Engineer: What is the target, and where does the binder sit?

Analyst: It is an acyl carrier protein from Streptosporangiales. The site is a largely acidic helix and adjoining loops, plus part of another helix. All structures and binding changes here are computed predictions, with no measurement to confirm them.

Engineer: The target sequence is: MTISLNDMVEIWREVLMVDDVGPRSDFFDLGGHSLTATRIVQRVEQACGVRLPVSAVHDHPTPEALTALLGTPRFTGR

The starting antibody Fv, numbered sequentially along each chain, is: VH: QVQLVESGGGVVQPGRSLRLSCAASGFTVSEYDMHWVRQAPGKGLEWVALIIRLFSKTYYADSVKGRFTISRDNSKNTVYLQVNTLRAEDTALYYCARGGDPNSYNADTTLAYWGQGTLVTVSS VL: QSVLTQPPSVSAAPGQMVTISCSGSSSNIGLKGVSWYQHLPGTAPKLLIYDNNKRPSGIPDRFSGSKSGTSVTLGITGLQTGDEADYYCGTRDDGTRSIVFGGGTKLTVL

Folding the sequences together gives this model.
């Protein structure tokens, strides 16, 4: 399964326990920390099989940015 | 072309059960959120149940929790609603609907395509 | 009572315009995109507007939507007899995945 923007928003809502998550909501502004970043990358792997480093959440700290990272050729299996 | 065709409705006595089906064509049901919405005679639309694409998680209206179960069979491209312990107030036309584009932020607020509905009448 | 409030009916002559209001709260319309549906009796409901003011392909531009605070409005211009239908607003409630609808508005074209 390819993760969509709406899927990423859903993962963030569940992991950060915040319903008001948009495409540009900042991970750190929502109260993100190392444990929640770990849970996000675990949920991403569970959904699409891609293993991200925890640093990917820090470097791409919005649902839009992290979803865009997964859409690059390195992660689409092409 | 997107199509949704509901079936399995009928006239049943209170306390009985039915299984409603929604056969989808023109898209893969596992790639979208799928909903059931009902309309009682002379009333407005009432959302009933949802199965989301992510992990197949399910959600229900309070009026049907514990009695109704939404599911899907990806090999048949079909969504089901098991309606148990039926009551008179469950009498309605039951619609299947597909959610919005999963790549859209607001996909979870939109019912983009609808079927024609299947009628459930609960009568003693 | 429905969570979203709509007038029960509106009417106008062919060629005229109407607006249909839909009022909610900060937990739904105030935070979420709103959709409008047309329901002709005996047919499937049809999406007219999504995300407050966007039209899906095939919906003529005489249908429009707008949002102000916790309320949205559907505008219909150049009324035709074929526009006679029930119209519903709908959105997601905050904190749940449930969809909430307005009670519906019957449009009569006289």
């Amino acid at each position: 399964m390819t993760i969509s923007l709406n899927d990423m928003v859903e993962i963030w809502r569940e992991v950060l326990m915040v319903d008001d998550v948009g495409p540009r909501s900042d991970f750190f502004d929502l109260g993100g920390h190392s444990l929640t970043a770990t849970r996000i990358v675990q949920r991403v792997e569970q959904a699409c099989g891609v293993r991200l480093p925890v640093s990917a959440v820090h470097d791409h700290p919005t649902p839009e940015a992290l979803t865009a990272l997964l859409g690059t050729p390195r992660f689409t299996g092409r | 072309q997107v199509q949704l065709v509901e079936s399995g409705g009928g006239v049943v006595q209170p306390g009985r059960s039915l299984r409603l089906s929604c056969a989808a064509s023109g898209f893969t049901v596992s790639e979208y959120d799928m909903h059931w919405v009902r309309q009682a005679p002379g009333k407005g639309l009432e959302w009933v149940a949802l199965i989301i694409r992510l992990f197949s998680k399910t959600y229900y209206a309070d009026s049907v929790k514990g009695r109704f179960t939404i599911s899907r069979d990806n090999s048949k491209n079909t969504v089901y609603l098991q309606v148990n312990t039926l009551r008179a107030e469950d009498t309605a036309l039951y619609y299947c609907a597909r959610g919005g584009d999963p790549n859209s932020y607001n996909a979870d607020t939109t019912l983009a395509y609808w079927g024609q509905g299947t009628l459930v009448t609960v009568s003693s | 009572q429905s969570v979203l409030t709509q007038p029960p009916s509106v009417s106008a002559a062919p060629g005229q315009m109407v607006t249909i209001s839909c009022s909610g709260s900060s937990s739904n319309i105030g935070l979420k995109g709103v959709s409008w549906y047309q329901h002709l009796p005996g047919t499937a409901p049809k999406l007219l507007i999504y995300d407050n003011n966007k039209r899906p392909s095939g919906i003529p531009d005489r249908f429009s939507g707008s949002k102000s605070g916790t309320s949205v409005t559907l505008g219909i211009t150049g009324l035709q007899t074929g526009d006679e239908a029930d119209y519903y607003c709908g959105t997601r409630d905050d904190g749940t995945r449930s969809i909430v609808f307005g009670g519906g508005t019957k449009l009569t074209v006289l």

What about heavy-chain p.Ile52Gly + light-chain p.Asp94Arg? Ile52 in CDR-H2 rests against target Glu10, and Asp94 in CDR-L3 against target Asp19, a like charge.

Analyst: Predicted affinity decreases sharply, and no reliable pose emerges. Arginine seems suited to Asp19, but glycine removes packing and may loosen its loop. Either swap could be responsible.

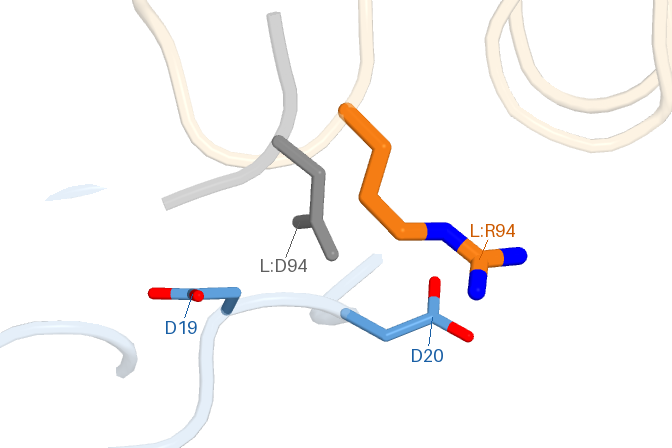
Light-chain p.Asp94Arg near target Asp19 and Asp20, with the old side chain gray, the new one orange and target residues blue. These views use one predicted model apiece and draw its polar contacts as dashes; only those that persist from model to model count as bonds in the text.

Engineer: And heavy-chain p.Asp108Lys? This CDR-H3 aspartate forms a salt bridge with target Arg13.

Analyst: The result is a large decrease in predicted affinity, with no dependable pose. Reversing the charge probably turns attraction to Arg13 into repulsion.

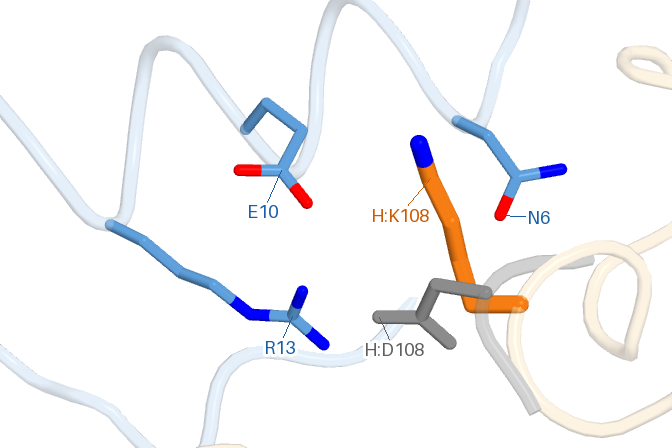
Heavy-chain p.Asp108Lys with target Asn6, Glu10 and Arg13.

Engineer: How about heavy-chain p.Asp108Glu + light-chain p.Arg92His? Asp108 pairs with target Arg13, while Arg92 in CDR-L3 lies near Arg13 and bridges to target Asp19.

Analyst: Predicted affinity decreases steeply, leaving the placement uncertain. Glutamate keeps the charge but may be too long, and mostly neutral histidine would pair poorly with Asp19.

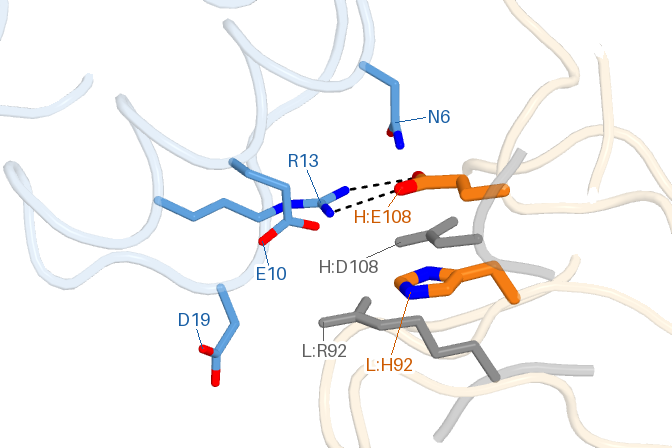
Heavy-chain p.Asp108Glu + light-chain p.Arg92His with target Asn6, Glu10, Arg13 and Asp19.

Engineer: What of heavy-chain p.Lys57Arg + light-chain p.Asp94Glu? Lys57 in CDR-H2 pairs with target Glu14, and Asp94 touches target Asp19.

Analyst: Here predicted affinity decreases greatly, without a trustworthy pose. Both swaps preserve charge, so side-chain size or shape may matter at either position.

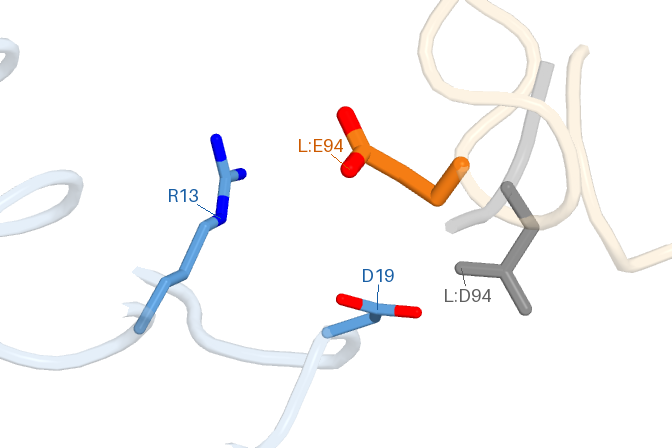
Light-chain p.Asp94Glu with target Arg13 and Asp19.

Engineer: Consider heavy-chain p.Asp33Ser + p.Thr109Arg. Asp33 in CDR-H1 grazes target Asn6, and Thr109 in CDR-H3 has no lasting contact.

Analyst: Predicted affinity increases, and this candidate becomes the baseline. Ser33 makes no stable contact. Arg109 approaches target Arg13, and heavy-chain Lys57 approaches target Arg43, both like-charge pairings. Heavy-chain Asp108 loses its Arg13 bridge and Leu54 its packing on target Asp7, though light-chain Asp94 escapes repulsion from target Asp19. These contacts hardly explain the gain; a more positive binder may simply suit the acidic site.

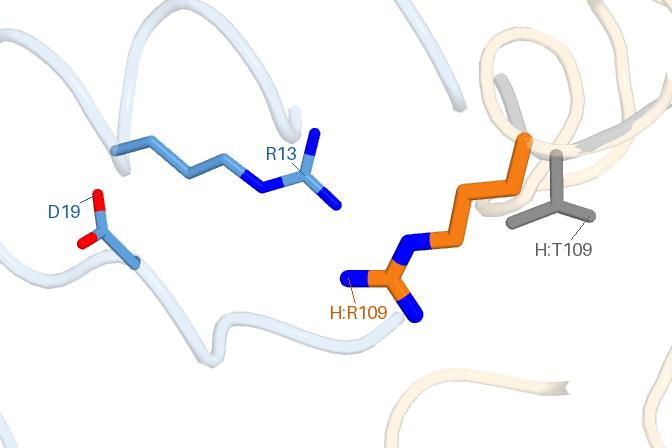
Heavy-chain p.Thr109Arg with target Arg13 and Asp19.

Engineer: What happens with heavy-chain p.Phe55Tyr + p.Asn106Arg? Phe55 in CDR-H2 lies against target Arg43, Gln46 and Ala47, and Asn106 in CDR-H3 brushes target Asn6.

Analyst: Predicted affinity decreases, so the baseline stays. Tyr55 keeps that packing and hydrogen-bonds to the Arg43 backbone, while Arg106 only skims Asn6. Heavy-chain Ala107 loses its packing on Asn6, which may signal a shifted loop that outweighs the new bond.

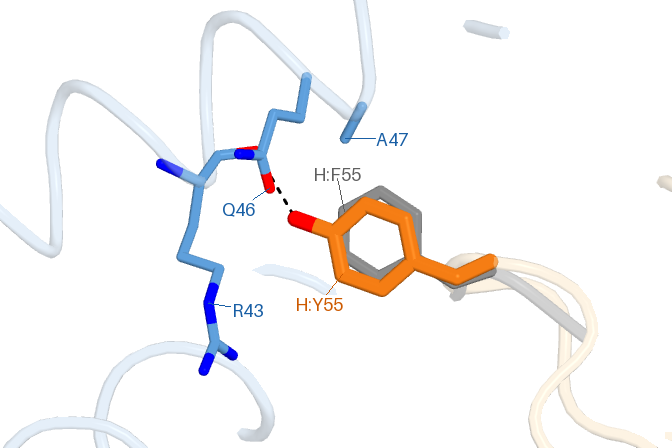
Heavy-chain p.Phe55Tyr with target Arg43, Gln46 and Ala47.

Engineer: And heavy-chain p.Arg109His + light-chain p.Gly95Thr? Arg109 sits near target Arg13, and Gly95 in CDR-L3 now scarcely reaches target Asp19.

Analyst: A decrease in predicted affinity follows. Neither new residue holds a contact. Heavy-chain Lys57 gains a bridge to target Glu10 and light-chain Leu31 meets target Asp20, but light-chain Lys32 nears Arg13. Lost positive charge or lost glycine flexibility could be the cost.

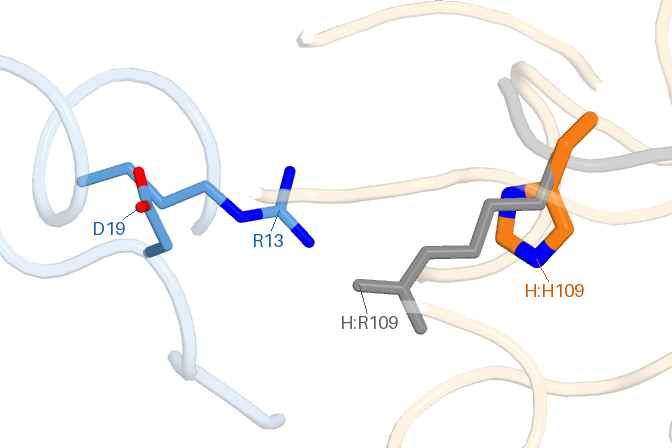
Heavy-chain p.Arg109His with target Arg13 and Asp19.

Engineer: How does heavy-chain p.Arg53Leu + light-chain p.Asp94Asn fare? Arg53 in CDR-H2 bridges to target Asp7 and hydrogen-bonds to the target's Thr2 backbone. Asp94 touches target Asp19.

Analyst: Predicted affinity decreases heavily, and the pose is unresolved. Leucine can make neither of arginine's polar interactions, a plausible cause, although the asparagine may contribute.

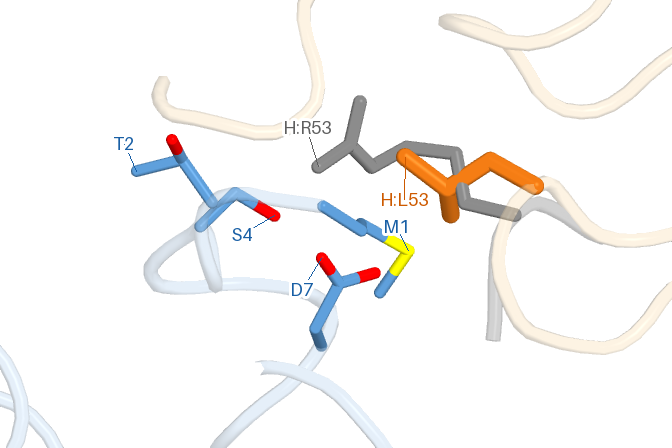
Heavy-chain p.Arg53Leu, overlaid on the earlier pose, with target Met1, Thr2, Ser4 and Asp7.

Engineer: What about heavy-chain p.Leu54Ala + light-chain p.Arg97Phe? Leu54 in CDR-H2 nestles against target Glu10 and Ile11, and Arg97 in CDR-L3 pairs with Glu10.

Analyst: There is a steep decrease in predicted affinity and no credible pose. Alanine likely leaves a gap, while phenylalanine cannot offset the charge of Glu10.

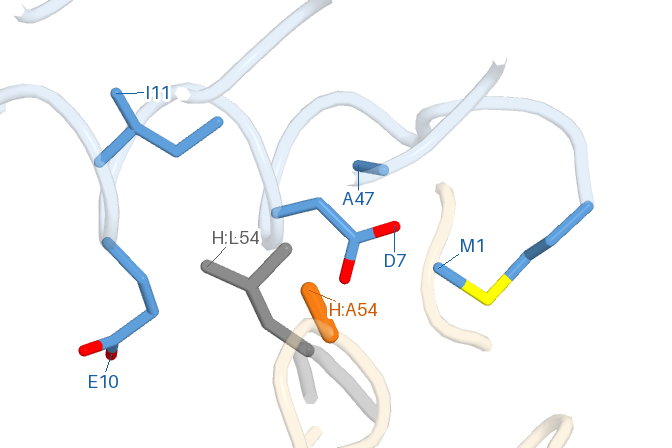
Heavy-chain p.Leu54Ala with target Met1, Asp7, Glu10, Ile11 and Ala47.

Engineer: And heavy-chain p.Asn106Ile alone? The asparagine makes only glancing contact with target Asn6.

Analyst: With this swap predicted affinity increases, and it joins the baseline. Ile106 has no persistent target contact, but heavy-chain Asp108 regains its bridge to target Arg13, and Lys57 moves away from target Arg43. The benefit is probably indirect, perhaps through the shape of CDR-H3.

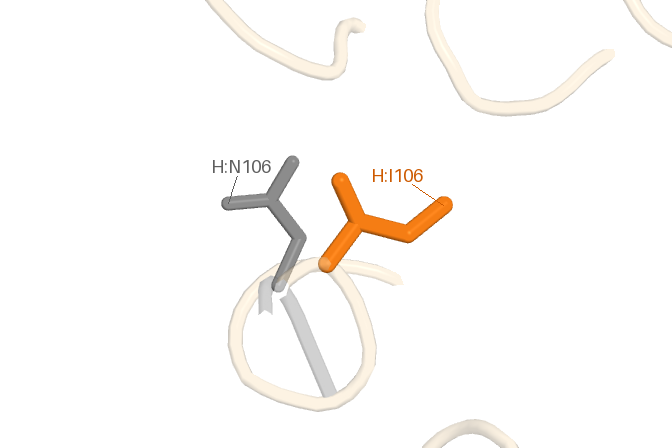
Close-up of heavy-chain p.Asn106Ile.

Engineer: Consider heavy-chain p.Phe55Ser + light-chain p.Arg92Pro. Phe55 covers target Arg43, Gln46 and Ala47; Arg92 now pairs with target Glu10, near Arg13.

Analyst: Predicted affinity decreases sharply, with no convincing placement. Serine gives up the ring's broad surface, and proline removes a charge and may distort CDR-L3.

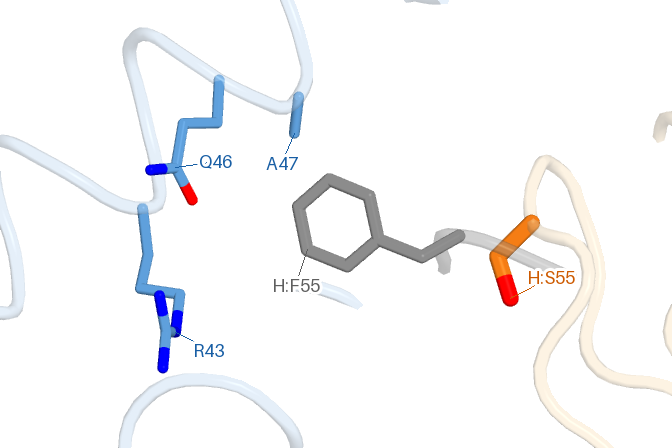
Heavy-chain p.Phe55Ser, overlaid on the earlier pose, with target Arg43, Gln46 and Ala47.

Engineer: What about heavy-chain p.Phe55Ser + light-chain p.Asp94Arg? Phe55 has those same partners, and Asp94 touches target Asp19, close to Asp20.

Analyst: Again the decrease in predicted affinity is large and the pose unreliable. Losing the ring is a suspect, but both swaps appear only alongside others, so the blame cannot be divided.

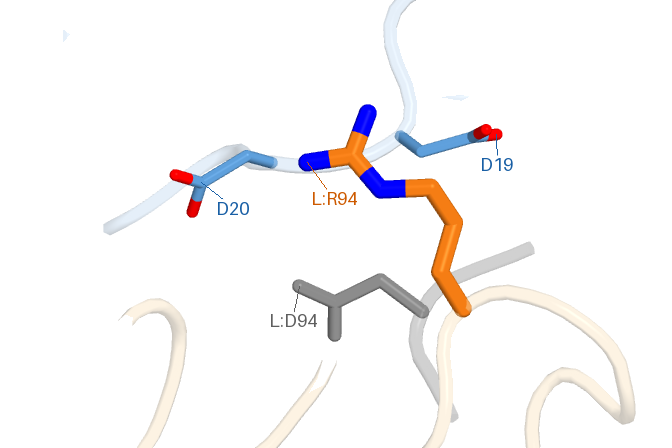
Light-chain p.Asp94Arg, overlaid on the earlier pose, with target Asp19 and Asp20.

Engineer: And heavy-chain p.Leu54Pro + p.Ala107Val? Leu54 contacts target Glu10 and Ile11, and Ala107 in CDR-H3 sits against target Asn6.

Analyst: Predicted affinity decreases greatly, and no pose is dependable. Proline may bend CDR-H2 and lose leucine's fit, while valine may crowd Asn6.

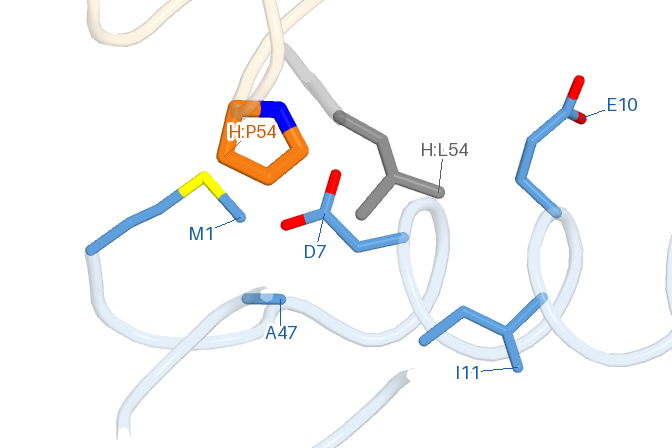
Heavy-chain p.Leu54Pro, overlaid on the earlier pose, with target Met1, Asp7, Glu10, Ile11 and Ala47.

Engineer: How about heavy-chain p.Tyr59Lys + light-chain p.Arg97Lys? Tyr59 in CDR-H2 grazes target Glu10. Arg97 packs against and bridges to Glu10, but lies near target Arg13.

Analyst: This brings an increase in predicted affinity, and both swaps enter the baseline. Heavy-chain Lys59 and Lys57 now bridge to Glu10, while light-chain Lys97 keeps no steady contact. Heavy-chain Asp108 gains hydrogen bonds to target Asn6, and light-chain Arg92 leaves Arg13. Together the swaps seem to satisfy Glu10 with less repulsion from Arg13.

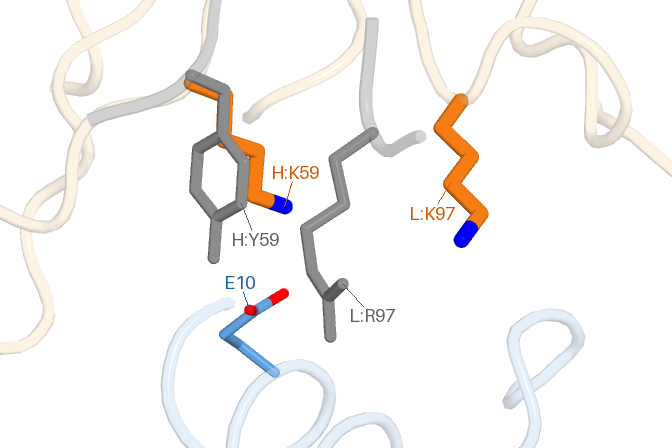
Heavy-chain p.Tyr59Lys + light-chain p.Arg97Lys with target Glu10, the old binder overlaid on the new pose.

Engineer: What of heavy-chain p.Leu54Ile + p.Tyr105Gln? Leu54 meets target Glu10 and Ile11. Tyr105 in CDR-H3 lies on target Leu5, Gly22 and Pro23, and its backbone hydrogen-bonds to target Asn6 and Arg13.

Analyst: Predicted affinity decreases steeply, leaving no trustworthy pose. Glutamine lacks a flat ring to lay on that surface, and isoleucine's different branching may also fit poorly.

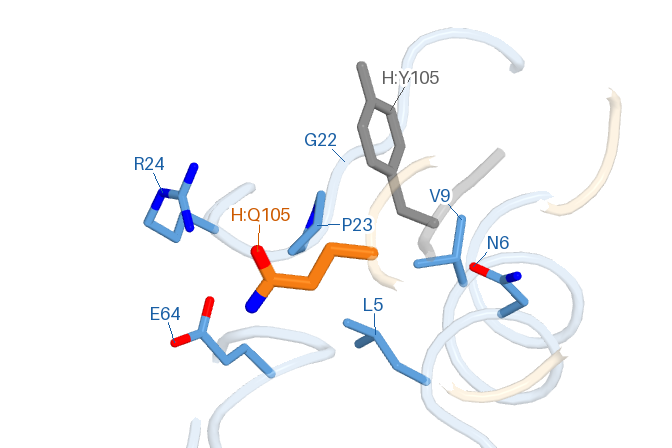
Heavy-chain p.Tyr105Gln with target Leu5, Asn6, Val9, Gly22, Pro23, Arg24 and Glu64.

Engineer: And heavy-chain p.Phe55Ile + p.Ala107Gly? Phe55 rests on target Arg43, Gln46 and Ala47, and Ala107 on target Asn6.

Analyst: A large decrease in predicted affinity results, with the placement uncertain. Isoleucine is hydrophobic but may not replace a ring, and glycine removes a packing methyl and may loosen CDR-H3.

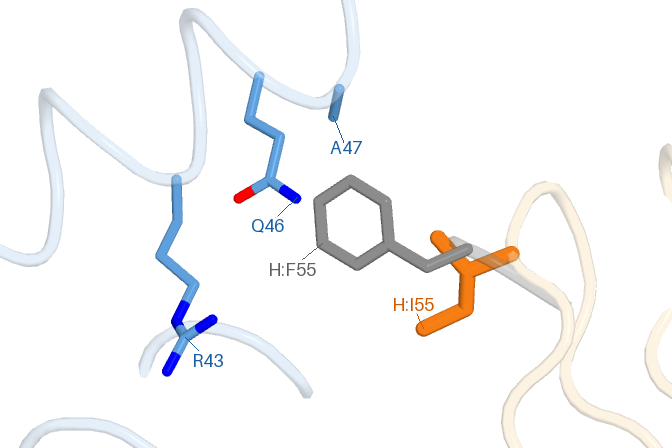
Heavy-chain p.Phe55Ile, overlaid on the earlier pose, with target Arg43, Gln46 and Ala47.

Engineer: Which design comes out best overall?

Analyst: The one carrying heavy-chain p.Asp33Ser + p.Tyr59Lys + p.Asn106Ile + p.Thr109Arg and light-chain p.Arg97Lys. Its predicted affinity is far above the start's, and its interface is confidently modelled. Its sequence is: VH: QVQLVESGGGVVQPGRSLRLSCAASGFTVSEYSMHWVRQAPGKGLEWVALIIRLFSKTKYADSVKGRFTISRDNSKNTVYLQVNTLRAEDTALYYCARGGDPNSYIADRTLAYWGQGTLVTVSS VL: QSVLTQPPSVSAAPGQMVTISCSGSSSNIGLKGVSWYQHLPGTAPKLLIYDNNKRPSGIPDRFSGSKSGTSVTLGITGLQTGDEADYYCGTRDDGTKSIVFGGGTKLTVL

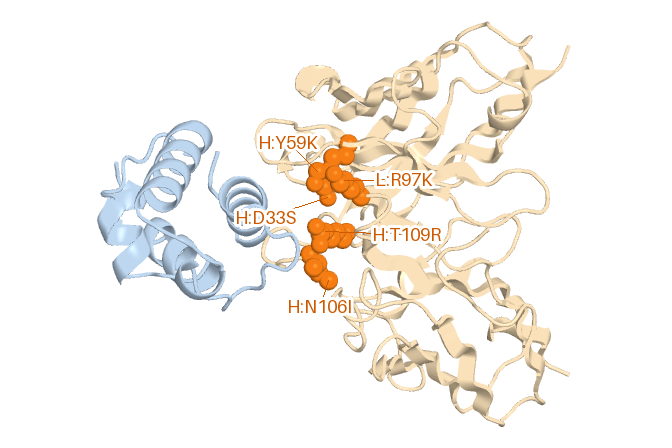
The final complex, target pale blue and binder pale orange, with side chains that differ from the start as orange spheres.

Engineer: What does this target want from a binder?

Analyst: The predictions favor positive side chains facing its acids: heavy-chain Arg53 at Asp7, Lys57 and Lys59 around Glu10 and Glu14, and heavy-chain Arg109 with light-chain Lys32 and Arg92 around Asp19 and Asp20. Target Arg13 is the exception, suited by heavy-chain Asp108.

They also favor close heavy-chain packing: Ile52 and Leu54 against target Glu10 and Ile11, small Ala107 against Asn6, and aromatic rings at 55, facing Arg43, Gln46 and Ala47, and at 105, facing Leu5, Gly22 and Pro23.

They argue against reversing the charge at heavy-chain 108 and, less firmly because those swaps come in pairs, against shrinking or reshaping the packing residues or replacing light-chain Asp94. Every predicted gain involves a position that starts with little or no target contact.